Minibinder design against a bacterial (S)-ureidoglycine aminohydrolase cupin domain

This site posed a problem of mixed chemistry. Its strands and neighbouring loops placed hydrophobic side chains among charged and polar groups, so a binder had to cover nonpolar surface without stranding polar atoms that would otherwise hydrogen-bond to water. The target was a bacterial (S)-ureidoglycine aminohydrolase cupin domain-containing protein, possibly represented by just one domain, and the binder was a 94-residue minibinder. Every structure and binding effect described here was computed, and none was measured.

Target sequence: METILFKKQGEAHFTKEFDGKTTSDRIILPEPDGCRVKVTMFRPKVGFHALDIAYTCDETVHMVSGEIRIHLPDGTDVDLERGDTYLAPAGAVYGLTALANSEVFCVFSQAGDGPLPDDT

Starting binder sequence: SRVLAALTPEQLEQLRARYRVRVEEDGDRADVTVTSPEAVVYQRGATLADAARLLRALADAPDKTSSEIVREQAKKMTGPGSSMTVPPADLAEQ

A model of the two together, with the target as the first chain:
């Protein structure tokens, strides 16, 4: 039994807010959608700054707009803009600074025998 | 709180001496916020066991920063969820 899942603009399950300015739309979630991936649109406002970010799943990120800086554990910074992609494996620790208001498309998937990417 | 009940009275005392802690439970998951003068730590969507482990680690390691402890505990999480550290509100508004 297979079903194609469509999510049109505005059809996210809900929006999480950080400090009332930065948001993340939960577009696809394993439990309510009957699948094995989580898909979000993260919208950091310029100046958003987070350290010690880590997930228990793989995170694939594609930059839709704006500009972010990824802070690696070795002190190296990597700047990303529209069209750029990165993958943070489960357990990888990094920081993120929004250099501009940005739209960041994120897909979370199970890493090996780890947990499914469900936080709701 | 089921998460806080997993700590000994001594651990709770040590934790509250250094941090302001908020735990929001939803079924078998918890969101934890730990605030200090240096940082705000968020752990989101974790199992109650992983949340308790984080709080015990914070209570038991007075010589480490919350950021160091979060990095160590992120590697030990066995359930779903995420963690991150952000500057305090006063520093974040610069």
């Amino acid at each position: 039994m297979e079903t194609i899942l469509f999510k049109k603009q505005g059809e996210a399950h809900f929006t999480k807010e950080f400090d009332g300015k930065t948001t993340s739309d939960r577009i696809i979630l394993p439990e309510p959608d009957g699948c094995r991936v989580k898909v979000t649109m993260f919208r950091p406002k310029v100046g958003f700054h987070a350290l010690d970010i880590a997930y228990t799943c793989d995170e694939t990120v594609h930059m839709v707009s704006g500009e972010i800086r990824i802070h690696l554990p070795d002190g190296t910074d990597v700047d990303l803009e529209r069209g750029d992609t990165y993958l943070a494996p489960a357990g990888a620790v990094y920081g993120l600074t929004a250099l501009a208001n940005s739209e960041v498309f994120c897909v979370f998937s199970q890493a090996g025998d780890g947990p499914l990417p469900d936080d709701t | 709180s089921r998460v806080l009940a997993a700590l000994t009275p001594e651990q709770l005392e040590q934790l509250r001496a250094r941090y302001r802690v908020r735990v929001e439970e939803d079924g078998d998951r918890a969101d934890v916020t730990v605030t200090s003068p240096e940082a705000v730590v968020y752990q989101r969507g974790a199992t109650l066991a992983d949340a308790a482990r984080l709080l015990r680690a914070l209570a038991d390691a007075p010589d480490k920063t919350s950021s160091e402890i979060v990095r160590e505990q992120a590697k030990k999480m066995t359930g779903p969820g995420s963690s991150m550290t952000v500057p305090p509100a006063d520093l974040a508004e610069q």

In the starting model, the binder's fourth strand ran along target residues H49 to A54, with backbone hydrogen bonds from binder S83 to target A54 and binder T85 to target L51. The preceding binder loop met target Y55, T56 and P115. From the binder's fourth helix, S67 hydrogen-bonded to target D52 and R71 formed a salt bridge with it. All mutations below were in the binder, and each variant was compared with the reference, meaning the best design up to that point.

Once S83M was in the sequence, predicted affinity was much higher. This strand position kept its backbone hydrogen bond to target A54, and binder T85 gained one to target D52. Methionine made no new side-chain contact that would explain so large an effect, though the extra backbone bond suggested better seating of the strand. The variant became the reference.

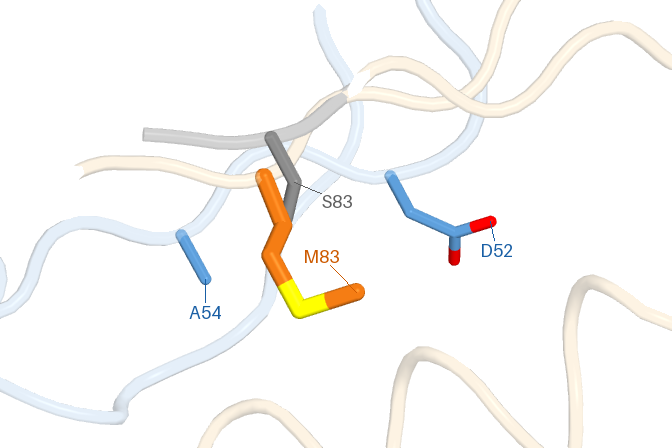
S83M near target D52 and A54, with the old side chain in gray, the new one in orange and target residues in blue. Dashes in these pictures mark polar contacts in a single prediction; the description keeps to bonds found in a majority of the models.

M84V, compared with the reference, produced tighter predicted binding. Methionine at this strand position had packed against target A50 and I53, whereas valine reached only I53. Elsewhere, binder R29 gained a hydrogen bond to target T120. Side chains branched at the beta carbon favor extended backbone, which may have outweighed the lost contact. M84V was carried forward.

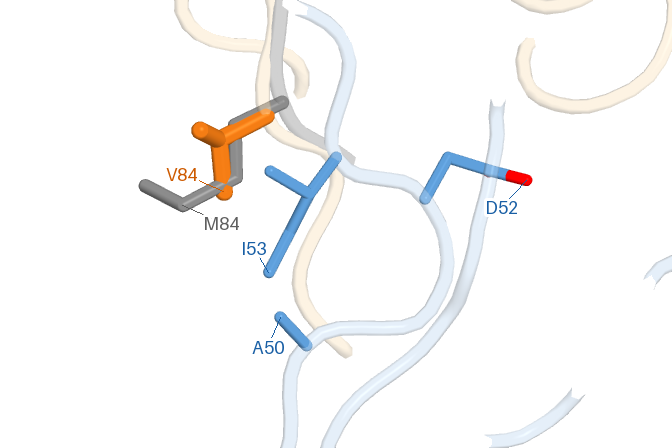
M84V with target A50, D52 and I53.

S82G was a predicted loss for binding. Serine, in the loop just before the strand, had rested against target Y55, while glycine only grazed A54 and Y55. Binder M77 picked up packing on target A54, but the bond from binder R29 to target T120 disappeared. In this arrangement of the strand, removing the side chain probably cost useful packing. The reference was unchanged.

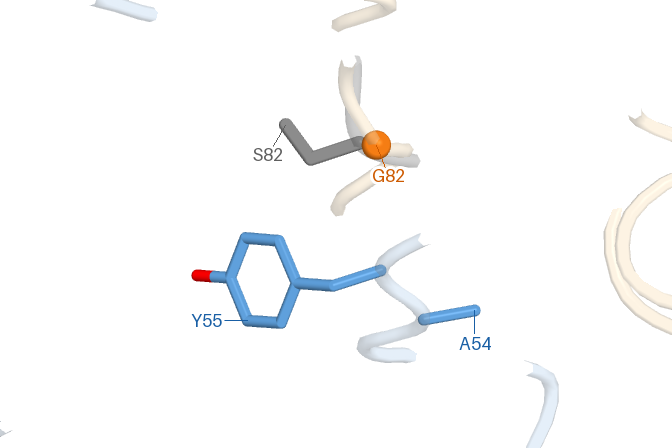
S82G beside target A54 and Y55.

For A61G, the computed binding outlook was strongly negative. Neither residue at this loop position made steady contact with the target, although binder T85 lost a hydrogen bond to target D52. Glycine may have loosened the binder's own fold, but the contacts did little to explain the size of the drop. A61 stayed.

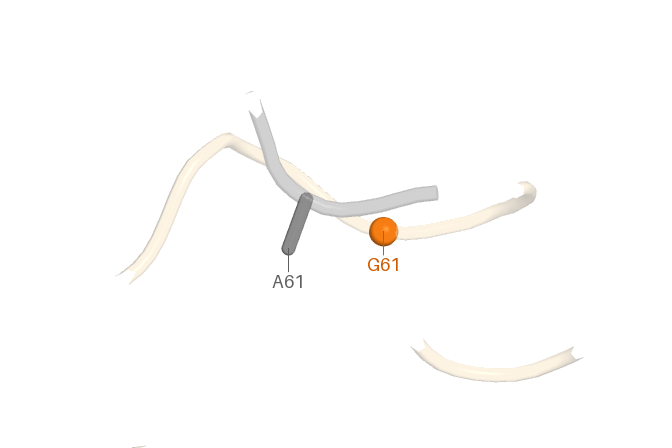
A61G, with no target residue close enough to be drawn.

Y42I/S82G/T85V/P87F was predicted to bind more strongly than the reference. The pose shifted, and the binder strand slid by one residue along its partner. The backbone bond to target A54 passed from binder M83 to V84, that to target L51 from binder position 85 to V86, and that to target T56 from binder G81 to G82. Binder M83 now packed on target Y55.

Position 85 gave up its hydrogen bonds and packing with target L51 and D52, and as valine it lay against target F18 and I53. Proline 87 had touched target H49 and L51, whereas phenylalanine spread over F18, F48, H49 and A50, a largely nonpolar patch suited to an aromatic ring. Binder I42, on the third strand, brushed target F18, where tyrosine had made no steady contact. The new register may explain why G82 was now accommodated, but no single mutation could be credited. All four were carried forward.

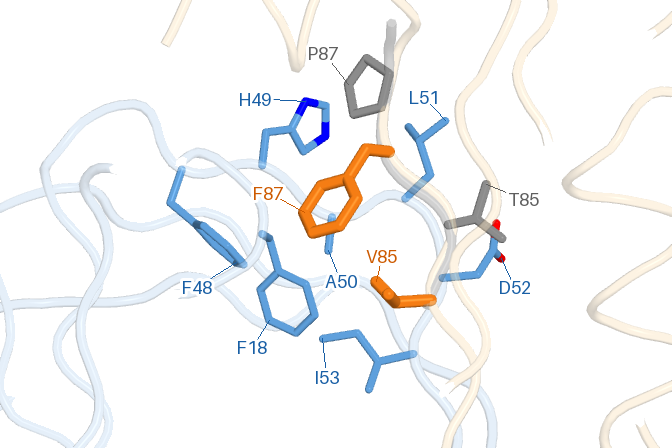
T85V and P87F with target F18 and the stretch from F48 to I53.

The T78W/G81R variant was predicted to lose much of its affinity, and it could not be placed reliably on the target. Both positions were in the binder loop, where T78 had no steady contact and G81 donated or accepted a backbone hydrogen bond with target T56. Two large side chains may have crowded the loop, or it may have needed glycine's conformational freedom. Neither mutation was kept.

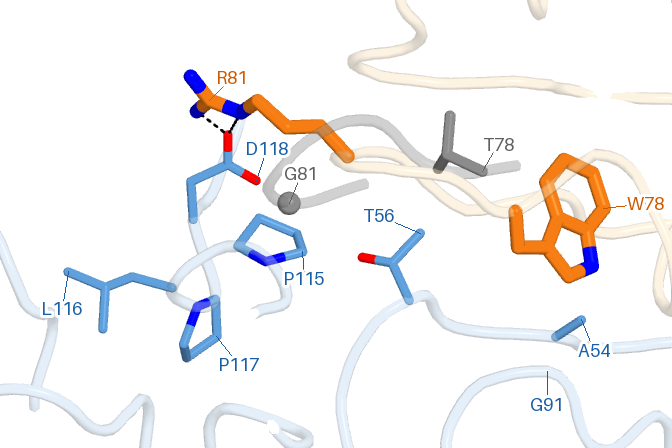
T78W and G81R near target A54, T56, G91 and P115 to D118.

With R71D/T78L/G82S/L91S in the sequence, predicted affinity was far lower, and the binding mode was uncertain. R71D replaced the salt-bridge partner of target D52 with a potentially repulsive negative charge. G82S added a side chain where the backbone now bonded to target T56, L91S removed a leucine that packed on target D19, and T78L altered a position without steady contacts. Their effects could not be separated, and the reference stood.

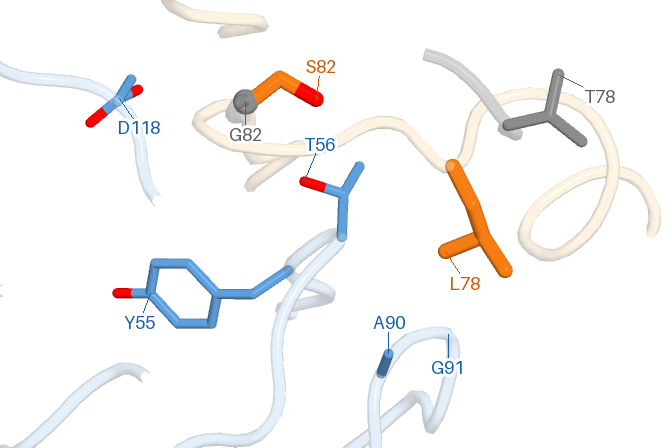
G82S and T78L laid onto the earlier design's pose, near target Y55, T56, A90, G91 and D118.

R71Y, set against the reference, produced much looser predicted binding. Arginine had reached from the helix to pack on target D52 and pair with its charge. Tyrosine lay on target P73 and V93 instead, and binder M77 gained contact with target Y55. In this background, the new nonpolar packing apparently did not make up for the salt bridge. The variant was set aside.

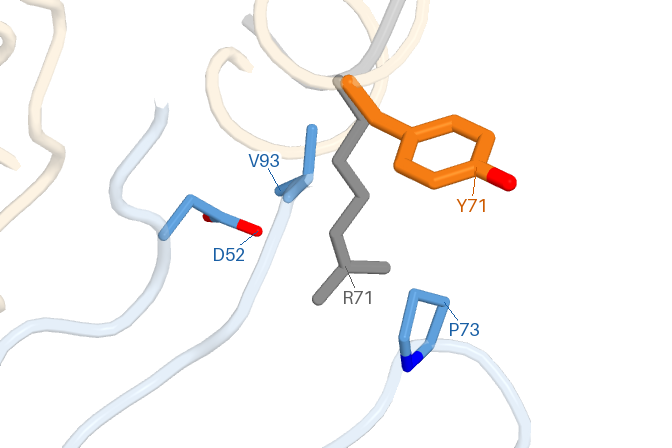
R71Y with target D52, P73 and V93.

A74K/V86A was a large computed loss for binding and yielded no dependable model of the complex. Binder A74, on the helix, had lightly touched target A54, G91 and V93, where a long charged lysine might not fit. Binder V86 had both backbone-bonded to and packed on target L51 and D52, and alanine would offer less surface and weaker strand preference. Either change could have been responsible, and both were dropped.

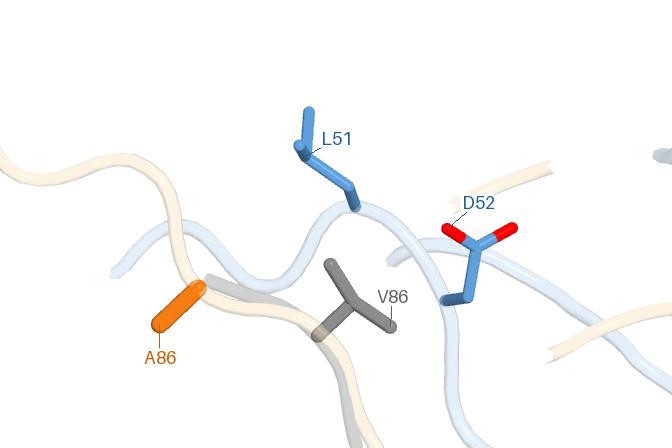
V86A laid onto the earlier design's pose, beside target L51 and D52.

The predicted binding outlook for R71Y/V84I was positive. Tyrosine again traded the salt bridge with target D52 for packing on P73 and V93. Isoleucine kept valine's backbone bond to target A54 and, being one carbon larger, also packed against that residue. Binder G81 lost its bond to target T56, and binder V85 its contact with target I53. Since R71Y alone had fared much worse, V84I made the difference in the tyrosine background, perhaps by filling space over the strand. V84I was not tested with arginine, so tyrosine's own value remained unclear. The pair became the reference.

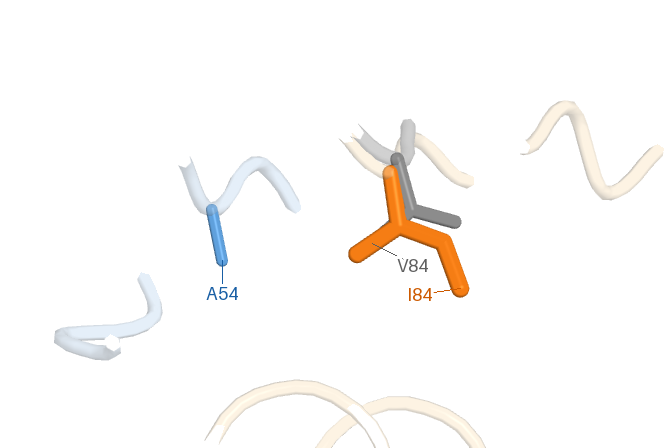
V84I next to target A54.

A74Q was far weaker than the reference in the prediction, with no well-defined placement on the target. Alanine had just reached target A54, G91 and V93. Together with the earlier lysine-containing variant, this suggested that the helix sat too close to that nonpolar surface to admit a long polar side chain. A74 was retained.

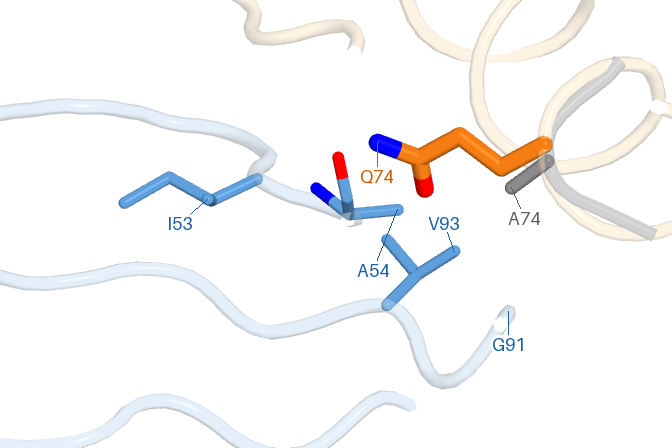
A74Q laid onto the earlier design's pose, near target I53, A54, G91 and V93.

The F87W variant lost a great deal of predicted affinity. Phenylalanine in the reference packed on target F48, H49 and A50. Tryptophan kept F48 and reached F18 but left H49 and A50, and binder G81 regained its bond to target T56. The larger ring seemed unable to settle against the target strand as phenylalanine had, and F87 stayed.

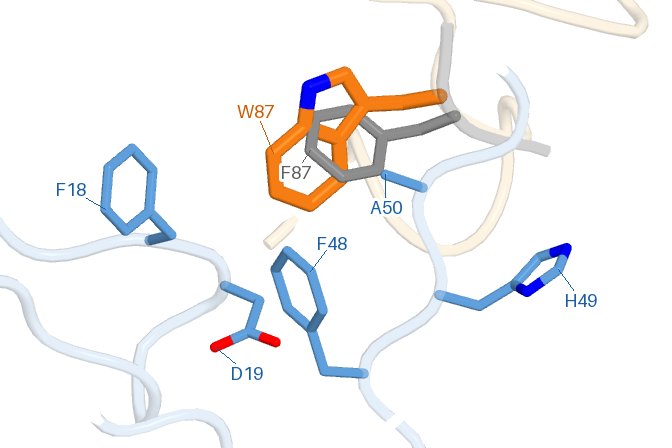
F87W with target F18, D19, F48, H49 and A50.

Once M83V was introduced, predicted affinity was lower. Both side chains packed on target Y55, and binder V85 recovered its contact with target I53, so no lost partner accounted for the decline. A long, flexible methionine may have covered the aromatic ring better than a short, branched valine. M83 was kept.

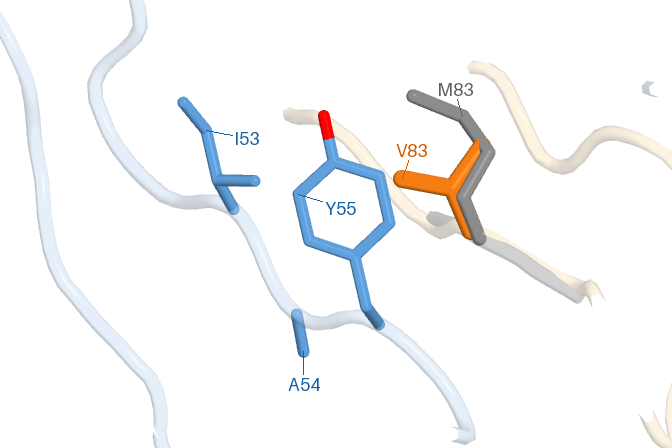
M83V with target I53, A54 and Y55.

M77F/G81P/F87I/P88N produced much looser predicted binding than the reference, and its position on the target was unresolved. In the binder loop, M77 had packed on target A54 and T56, and G81 had a backbone bond to target L116. Proline lacks an amide hydrogen and restricts the backbone, so it may have disrupted that loop. On the strand, F87I removed the ring lying on target F48, H49 and A50, while P88N put a polar group where proline had packed on target H49 and L51. Blame could not be assigned, and none was adopted.

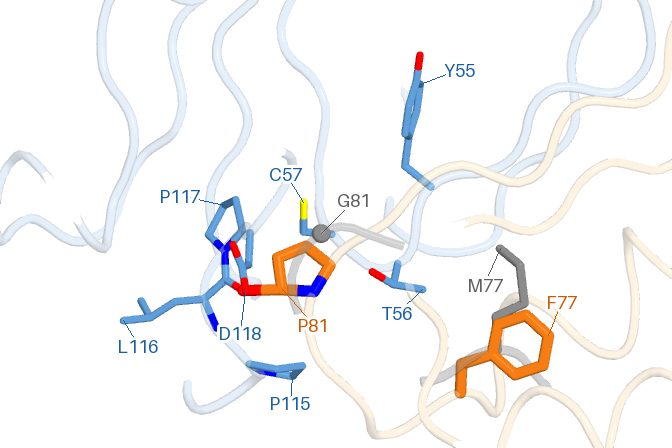
M77F and G81P near target Y55 to C57 and P115 to D118.

G45H/G81K/G82A/I84Y was a large predicted loss for binding, without a trustworthy bound structure. It replaced three binder loop glycines: G45, which skimmed target T120, and G81 and G82, whose backbones bonded to target L116 and T56, respectively. It also put a bulky tyrosine where isoleucine had fitted against target A54. Crowding was a plausible cause, though it could not be traced to one position. The reference remained as it was.

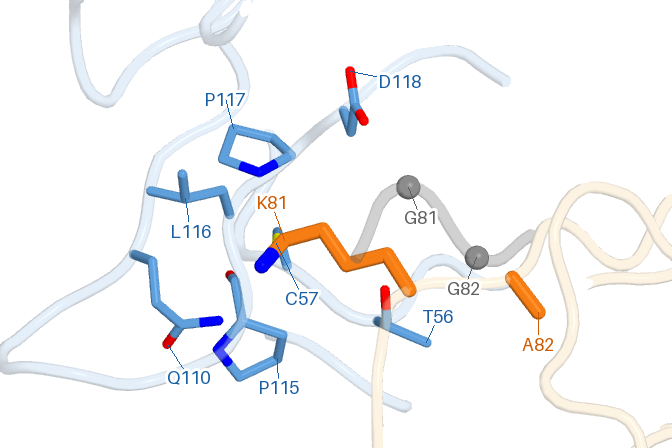
G81K and G82A laid onto the earlier design's pose, near target T56, C57, Q110 and P115 to D118.

For Y71M, the predicted binding outlook was strongly negative. Tyrosine had packed on target P73 and V93, but methionine made only glancing contact with V93, although binder V85 again reached target I53. Methionine offered neither arginine's charge nor tyrosine's broad ring, which probably left the helix poorly anchored. Y71 was retained.

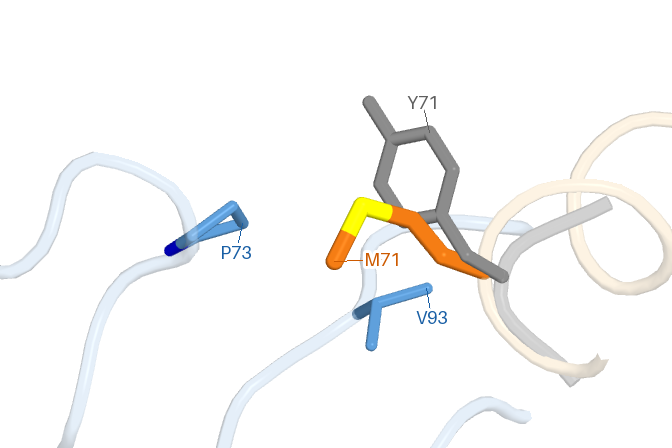
Y71M with target P73 and V93.

The best design overall was the reference established by R71Y/V84I. It carried Y42I/R71Y/S82G/S83M/M84I/T85V/P87F relative to the start, had a confidently modelled interface, and was predicted to bind far better than the starting binder.

Final binder sequence: SRVLAALTPEQLEQLRARYRVRVEEDGDRADVTVTSPEAVVIQRGATLADAARLLRALADAPDKTSSEIVYEQAKKMTGPGGMIVVFPADLAEQ

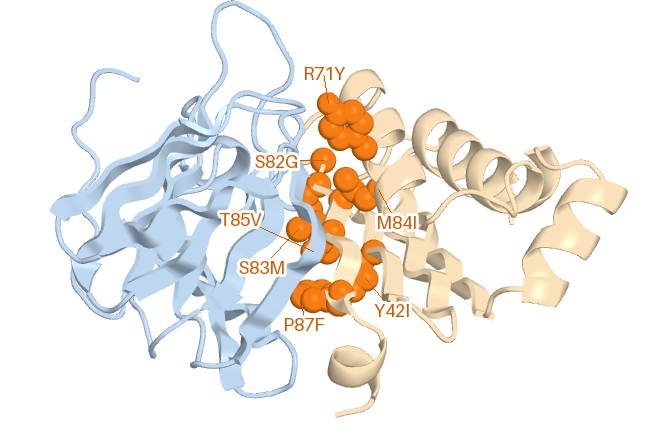
The whole final complex, with the target in pale blue, the binder in pale orange and side chains that differ from the start as orange spheres.

For this target, the predictions favored a binder strand paired with target L51, D52 and A54 through the backbones of binder I84 and V86, with closely fitting nonpolar side chains. Methionine was preferred to valine at binder position 83, against target Y55. Isoleucine suited position 84, over target A54, and phenylalanine was preferred to tryptophan at 87, over target F48, H49 and A50. Binder P88 packed on target H49 and L51. In the preceding loop, binder G81 and G82 presented their backbones to target L116 and T56, with G82 favored only in the design whose strand had shifted.

On the helix, the predictions favored a small residue at binder position 74, and S67 kept its hydrogen bond to target D52. Position 71 worked as an arginine paired with target D52 or, when accompanied by I84, as a tyrosine on target P73 and V93. The models argued against methionine at 71, long polar side chains at 74 and glycine at 61, away from the interface. They also disfavored every variant that replaced G81, although each of those carried other mutations.